Researcher: The serine of an Asp-Ser-Leu motif marks this site on the target, a carrier domain-containing protein from Nocardia. The binder is a three-helix minibinder.

Target: MDENEVRDQVRELVGRHAPQPSAELAADDVLAEQLGYDSLALIELALGLQVRFGIDAGGDSGATNVVTVGDIEQMVCDALRAKQP

Starting design: SKYRLRRILRLVRMIYRLADNLPAEHPDDIRSARRVMRMARRLEREVVRLLNGPEEEVPEAVLNRLASRLENIFARAMATYSRVMRRLRAAHQ

Backbone model:
């Protein structure tokens, strides 16, 4: 899957699960401050990412310091590269 | 309102199903999945009790504790998922 397509799909999911929806998302948008993400919303997003991409978004990856939309996109791209044989 | 309780209920049920459907074969993974399911069921029962209770509002401190329990259950579930999937990928290579 093309990395740009992955990023677009991740951004769609981030918007869908955002407590404060936005019509346009940018990579530097802050999940908590600009989209209203709290711990429950982050769990919901992680479960959605697992369903969509088959990745362990909240597991033993290194994604403990996810702050922005771009951080989520990078985490998913990294997880998909590690999943490939 | 009881909106936060319903969010927690939906999420803990999703986590229960994730653990229940894990293709775990290693005994440690089976035990871990079963632990996640027990924790999720206990939290679900408490949330349902509160939803069915006579009070329209639940204290913020109670909601925060339930959310923390959900976070802990989620973390355990994802750790188990990761190990199961890693073992499966290794078996298919």
């Amino acid at each position: 899957m093309d990395e740009n397509e992955v990023r677009d799909q991740v951004r769609e999911l981030v918007g869908r699960h955002a407590p404060q929806p936005s019509a346009e998302l940018a990579a530097d948008d802050v999940l908590a401050e600009q989209l209203g993400y709290d711990s429950l919303a982050l769990i919901e997003l992680a479960l959605g990412l697992q369903v969509r991409f088959g990745i362990d978004a909240g597991g033993d990856s290194g994604a403990t310091n996810v702050v922005t939309v771009g951080d989520i996109e990078q985490m998913v791209c990294d997880a998909l590269r590690a999943k490939q044989p | 309102s009881k909106y936060r309780l319903r969010r927690i209920l939906r999420l803990v049920r999703m986590i229960y199903r994730l653990a229940d459907n894990l293709p775990a074969e290693h005994p440690d993974d089976i035990r871990s999945a079963r632990r996640v399911m027990r924790m999720a069921r206990r939290l679900e029962r408490e949330v349902v009790r509160l939803l069915n209770g006579p009070e329209e509002e639940v204290p913020e401190a109670v909601l925060n504790r339930l959310a923390s329990r959900l976070e802990n259950i989620f973390a355990r579930a994802m750790a188990t998922y990761s190990r199961v999937m890693r073992r499966l990928r290794a078996a298919h290579q």

How do they meet?

Modeller: Binder helix 1 lies along target Asp38, Leu40, Glu44, Leu47 and Gln50. Helix 3 runs from that serine, target Ser39, past Ile43 to the loop around Asp56. Every structure and effect on binding here is a computed judgement of a predicted interface, with nothing measured.

Researcher: The first trial makes L70P and Q93H. Binder Leu70 rests against target Ile43, while Gln93 has no lasting contact. Is the pair likely to harm binding or help it?

Modeller: It is predicted to do great harm, so the starting design stays. The binder can no longer be placed reliably. Proline probably disrupts helix 3, though the two mutations aren't separated.

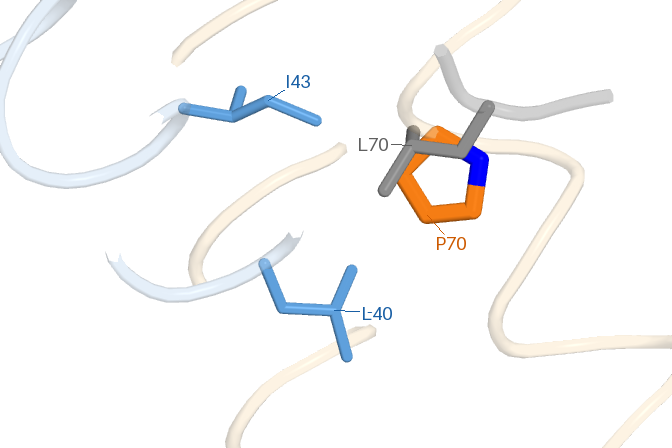
L70P beside target Leu40 and Ile43, with the old side chain gray, the new one orange and target residues blue. In every panel, a dashed line is a polar contact in that particular model; the text goes by what most predictions agree on, which may be fewer bonds.

Researcher: Binder Met14 touches target Leu47. Would the M14R variant bind better or worse than the starting design?

Modeller: Better, by prediction, and M14R is carried forward. Arg14 still touches Leu47, and binder Leu11 now reaches target Ile43. Arginine's long stem can stand in for methionine, and its charge may suit this acidic target.

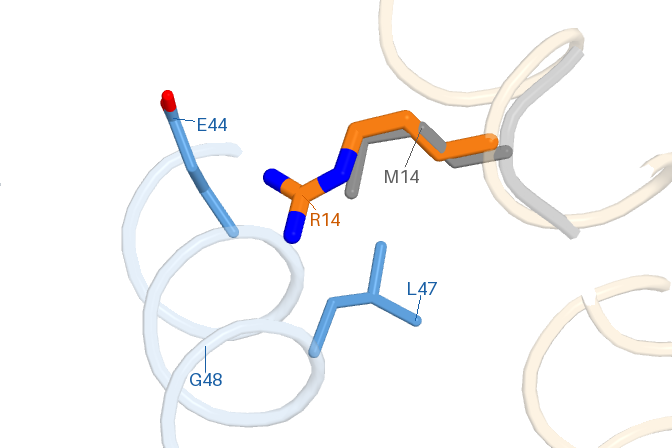
M14R with target Glu44, Leu47 and Gly48.

Researcher: Binder Ala67 grazes target Leu40. Binder Tyr81 lies against target Gln50 and Asp56 and hydrogen-bonds to the Gly54 backbone. Evaluate A67V with Y81W: better, worse or equivalent?

Modeller: A better predicted binder, so both are kept. Val67 settles against Leu40, Trp81 spreads over target Gln50, Gly54, Ile55 and Asp56, and binder Met78 gains Gln50. Extra buried surface plausibly outweighs the lost hydrogen bond, but neither mutation can take sole credit.

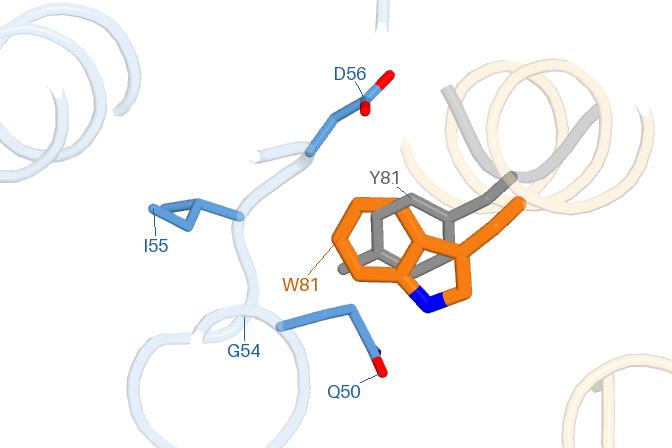
Y81W with target Gln50, Gly54, Ile55 and Asp56.

Researcher: Binder Arg10 forms a salt bridge with target Glu44. Can the R10H variant out-bind the best design so far?

Modeller: No, the prediction is a tie, and Arg10 stays. His10 only brushes Glu44, which suggests that this salt bridge is dispensable.

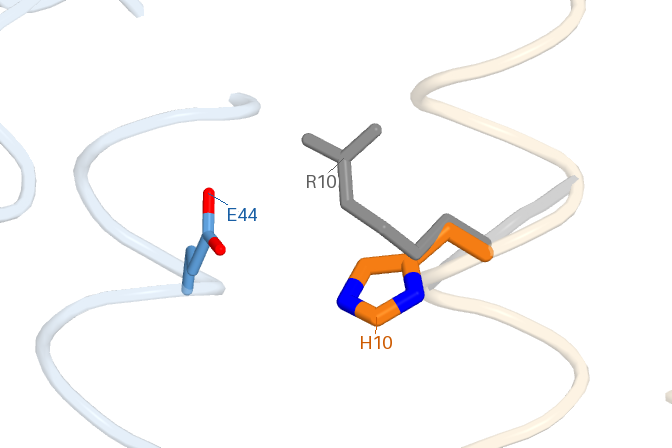
R10H with target Glu44.

Researcher: Binder Arg17 has no stable partner on the target. How does the R17D variant compare?

Modeller: It is expected to bind much as the best design so far does, and isn't kept. Asp17 also finds no partner, which may be why reversing the charge matters little.

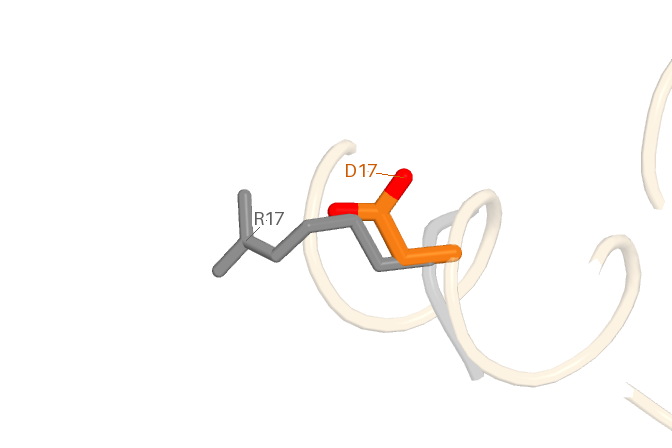
R17D, with no target residue near enough to draw.

Researcher: Binder Ile8 touches target Leu40, and binder Arg14 touches Leu47. Binder Leu18 skims target Leu47 and Gln50, while binder Phe74 nestles among target Ile43, Ala46, Leu47 and Gly58. How do I8V, R14V, L18F and F74T together change binding?

Modeller: They sharply erode predicted binding and are dropped. No dependable arrangement of the complex emerges. Replacing a well-packed aromatic ring with small, polar threonine is a plausible cause, but any of the four could contribute.

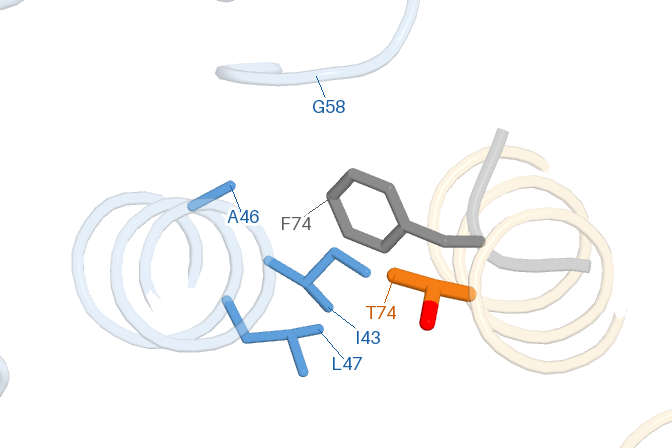
F74T with target Ile43, Ala46, Leu47 and Gly58.

Researcher: Take R42D, V67A, W81Y and A91R. Binder Val67 meets target Leu40, and binder Trp81 covers target Gln50 and the adjoining loop. Binder Arg42 and Ala91 lack steady contacts. Is harm or benefit more likely?

Modeller: Harm is predicted, so the set is discarded. Ala67 hardly reaches Leu40. Tyr81 regains its bond to the target Gly54 backbone, but binder Met78 loses target Gln50 and Asp56. Undoing the earlier packing gains is the likeliest explanation.

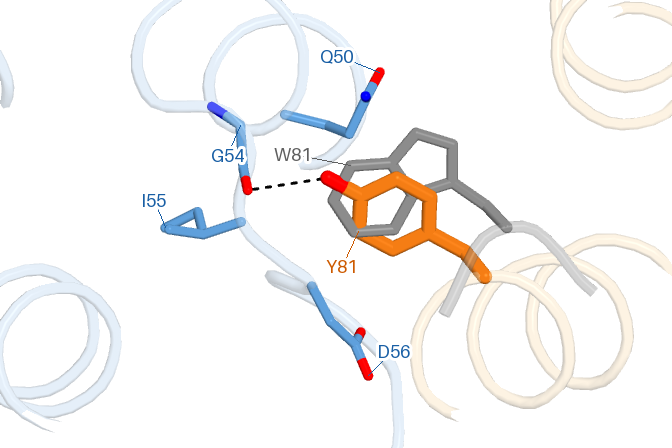
W81Y with target Gln50, Gly54, Ile55 and Asp56.

Researcher: Binder Ala40, in helix 2, doesn't engage the target. Would the A40S variant bind better or worse?

Modeller: Neither, as modelled, and alanine stays. Serine doesn't engage it either, so the interface probably goes undisturbed.

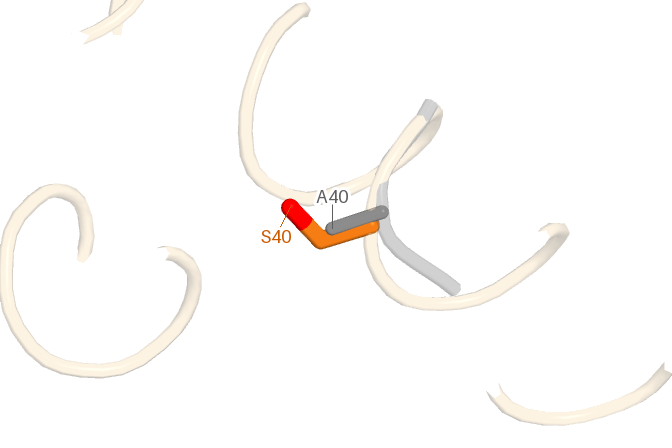
A40S, with no target residue close enough to show.

Researcher: Binder Arg4 grazes target Leu40, and binder Arg10 pairs with target Glu44. Binder Met39 and Arg83 have no regular contacts. How do you rate R4I, R10H, M39L and R83Q together?

Modeller: They give a better predicted binder, the new best design so far. Ile4 presses against Leu40, His10 hydrogen-bonds to Glu44, and binder Arg14 gains a salt bridge to that glutamate. R10H alone was a tie, so nonpolar cover for Leu40 or the combined rearrangement around Glu44 may be responsible.

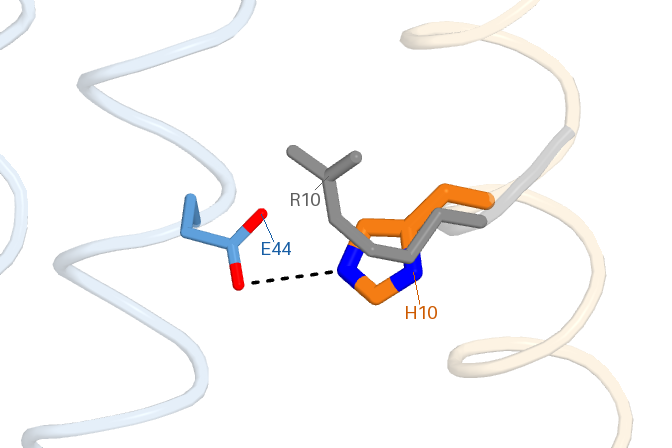
R10H with target Glu44.

Researcher: Consider R14V, A79Y, W81H and S82K. Binder Arg14 holds target Glu44 and Leu47, and binder Ala79 has no steady partner. Binder Trp81 covers target Gln50 and the loop, and binder Ser82 hydrogen-bonds to target Asp56. Can this variant out-bind the best design so far?

Modeller: No, it is predicted to fall far short and is dropped. Val14 scarcely reaches Leu47, and both it and binder His10 lack a bond to Glu44. His81 hydrogen-bonds to Gln50 and Asp56, and Lys82 pairs with target Asp60. These polar gains apparently cannot replace the lost packing and Glu44 bonds.

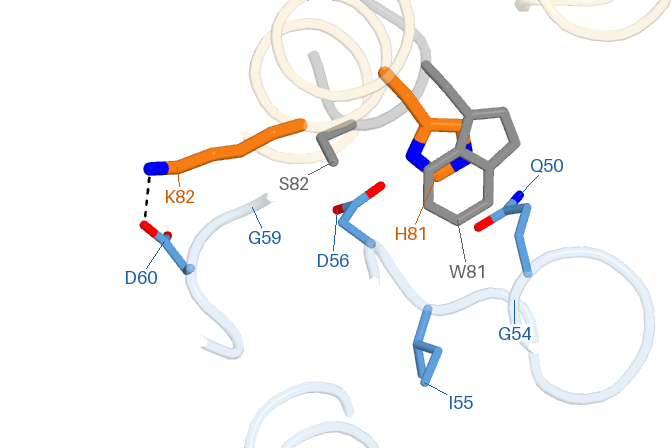
W81H and S82K with target Gln50, Gly54, Ile55, Asp56 and Asp60.

Researcher: Now I4F, R14G, L18G and F74I. Binder Ile4 sits on target Leu40. Binder Arg14, Phe74 and, faintly, Leu18 meet target Leu47 and its neighbours. Describe how this variant compares.

Modeller: It is computed to bind far more weakly and isn't kept. Its position on the target is uncertain. Two glycines could loosen helix 1, and isoleucine may not fill the space left by Phe74, but the causes can't be separated.

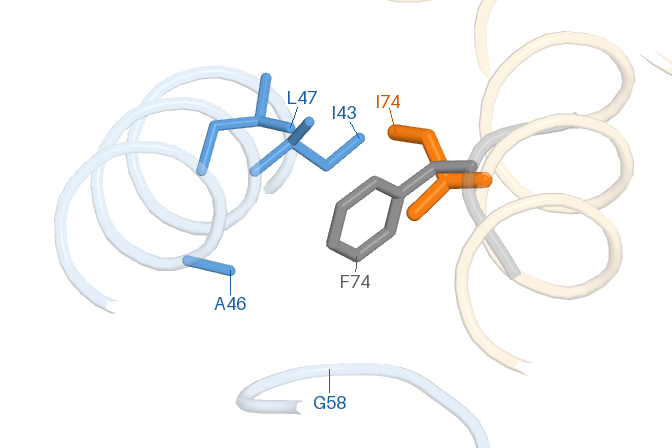
F74I, laid onto the earlier design's pose, with target Ile43, Ala46, Leu47 and Gly58.

Researcher: Binder Arg14 spans target Glu44 and Leu47, and binder Ser82 bonds to target Asp56. Briefly, what do R14F and S82K do?

Modeller: They erode predicted binding, so neither is retained. Phe14 lies against target Leu47 and Val51, and Lys82 forms a salt bridge with Asp56. However, Glu44 loses both binder Arg14 and His10, and binder Met78 leaves target Gln50. Nonpolar contact alone may be insufficient at position 14, though the lysine could share the blame.

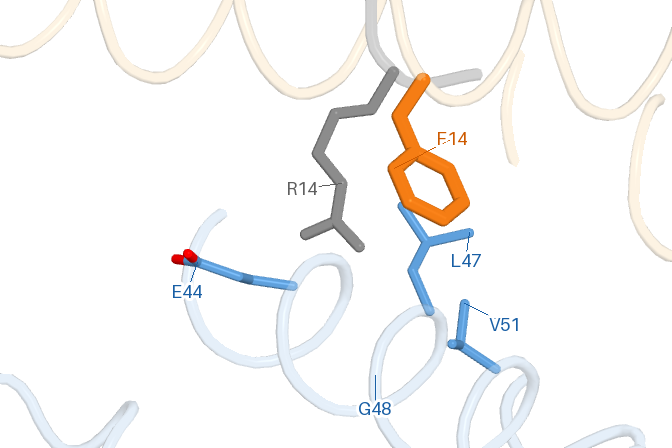
R14F with target Glu44, Leu47, Gly48 and Val51.

Researcher: Binder Leu11 fits against target Leu40, Ile43 and Glu44. Is L11K likely to harm binding or help it?

Modeller: Severe harm is predicted, and leucine stays. Lys11 gains a salt bridge to Glu44 but loses Ile43. Binder His10 also lets go of Glu44, and binder Val67 of Leu40. Putting a charge into this nonpolar patch probably costs more than the salt bridge returns.

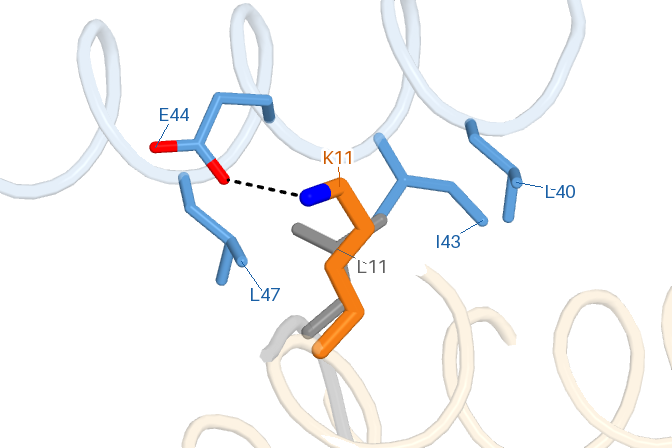
L11K with target Leu40, Ile43, Glu44 and Leu47.

Researcher: Binder Ser32, in helix 2, makes no lasting target contact. Would the S32D variant bind better or worse?

Modeller: About the same, by prediction, so it isn't adopted. Asp32 seems too remote for its charge to matter.

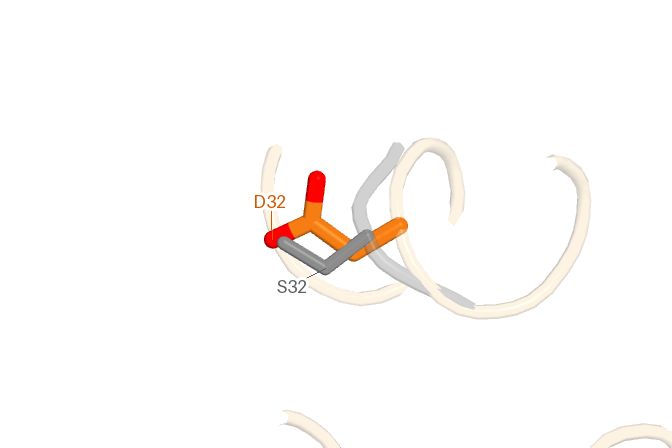
S32D, with no target residue within drawing range.

Researcher: Binder Asn52 is also outside the interface. Evaluate N52D: better, worse or equivalent?

Modeller: Equivalent in modelled binding, and asparagine stays. Asp52 picks up no contact, consistent with helix 2 serving mainly as scaffold.

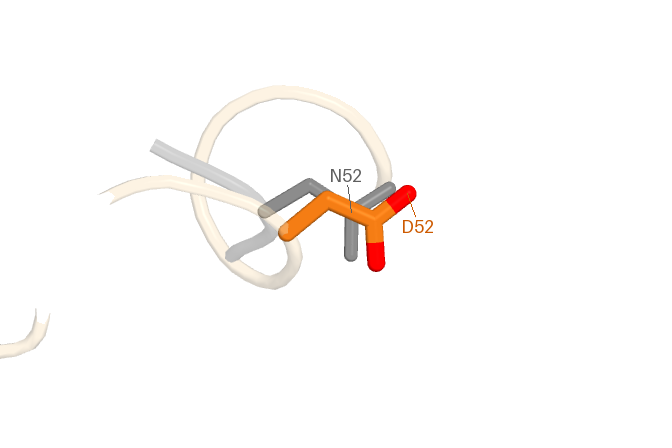
N52D, with no target residue near enough to show.

Researcher: Take H10R, R42D, W81Y and Q83R. Binder His10 bonds to target Glu44, and binder Trp81 covers target Gln50 and the loop. Binder Arg42 and Gln83 lack stable partners. Can this variant out-bind the best design so far?

Modeller: No, its predicted binding falls short, and it is set aside. Arg10 pairs with Glu44 while binder Arg14 loses that bridge. Tyr81 bonds to the target Gly54 backbone, but binder Met78 leaves Gln50. Binder Ile15 and Leu18 gain target Leu47 and Gln50, respectively. Both returns to tyrosine fare worse, which points to a preference for tryptophan without isolating it.

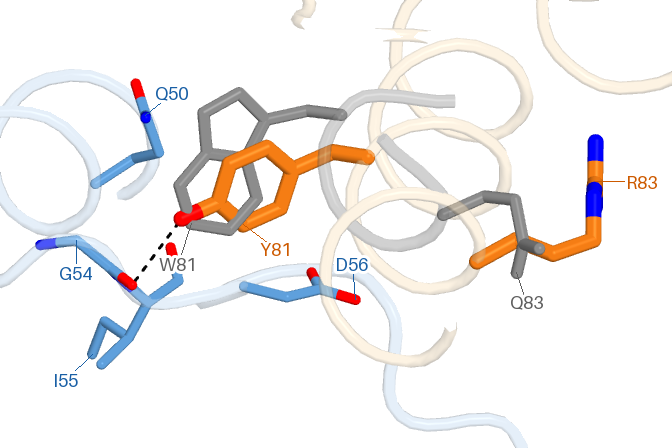
W81Y and Q83R with target Gln50, Gly54, Ile55 and Asp56.

Researcher: Binder Arg35 has no steady contact, while Trp81 lies across target Gln50, Gly54, Ile55 and Asp56. How does a variant with R35A and W81Q compare?

Modeller: It is expected to bind more weakly and isn't kept. Gln81 makes just a hydrogen bond to Gln50. Binder Glu71 and Met85 settle against target Ser39 and Asp56, respectively, but binder His10 and Arg14 lose their bonds to target Glu44, and binder Phe74 loses target Gly58. Removing the broad ring may shift the whole binder.

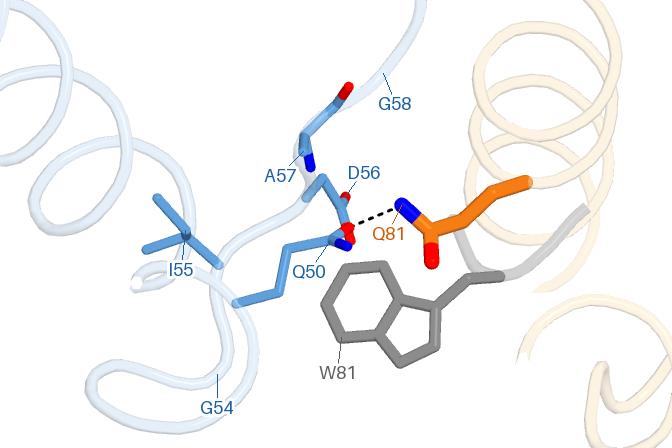
W81Q with target Gln50 and the loop from Gly54 to Gly58.

Researcher: Which design is best overall?

Modeller: The one carrying R4I, R10H, M14R, M39L, A67V, Y81W and R83Q. It is predicted to bind far better than the start, with a confidently modelled interface.

Final design: SKYILRRILHLVRRIYRLADNLPAEHPDDIRSARRVMRLARRLEREVVRLLNGPEEEVPEAVLNRLVSRLENIFARAMATWSQVMRRLRAAHQ

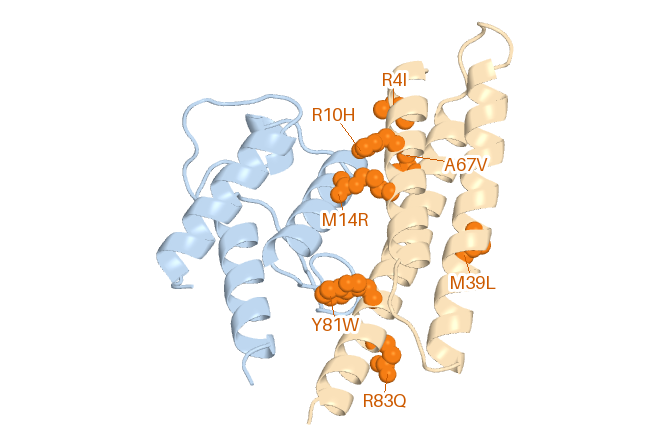
The final complex, with the target pale blue, the binder pale orange and side chains that differ from the start as orange spheres.

Researcher: What does this target want from a binder?

Modeller: The predictions favor nonpolar cover for target Leu40, Ile43 and Leu47, supplied by binder Ile4, Ile8, Leu11, Val67, Leu70 and Phe74. They also favor a broad aromatic at binder position 81, lying over target Gln50 and the loop with binder Met78 beside it.

Polar contacts line the edge. Arginine is favored at binder position 14, where it can both touch target Leu47 and pair with Glu44, while position 10 tolerates histidine or arginine. Binder Arg7, Glu71 and Ser82 meet target Asp38, Ser39 and Asp56, respectively, though none is tested alone. The single mutations away from the interface change little.

The clearest thing to avoid is lysine at binder position 11. Combined mutations also argue against proline or glycine in the contacting helices, smaller side chains at 74 or 81, and giving up packing for an extra polar bond.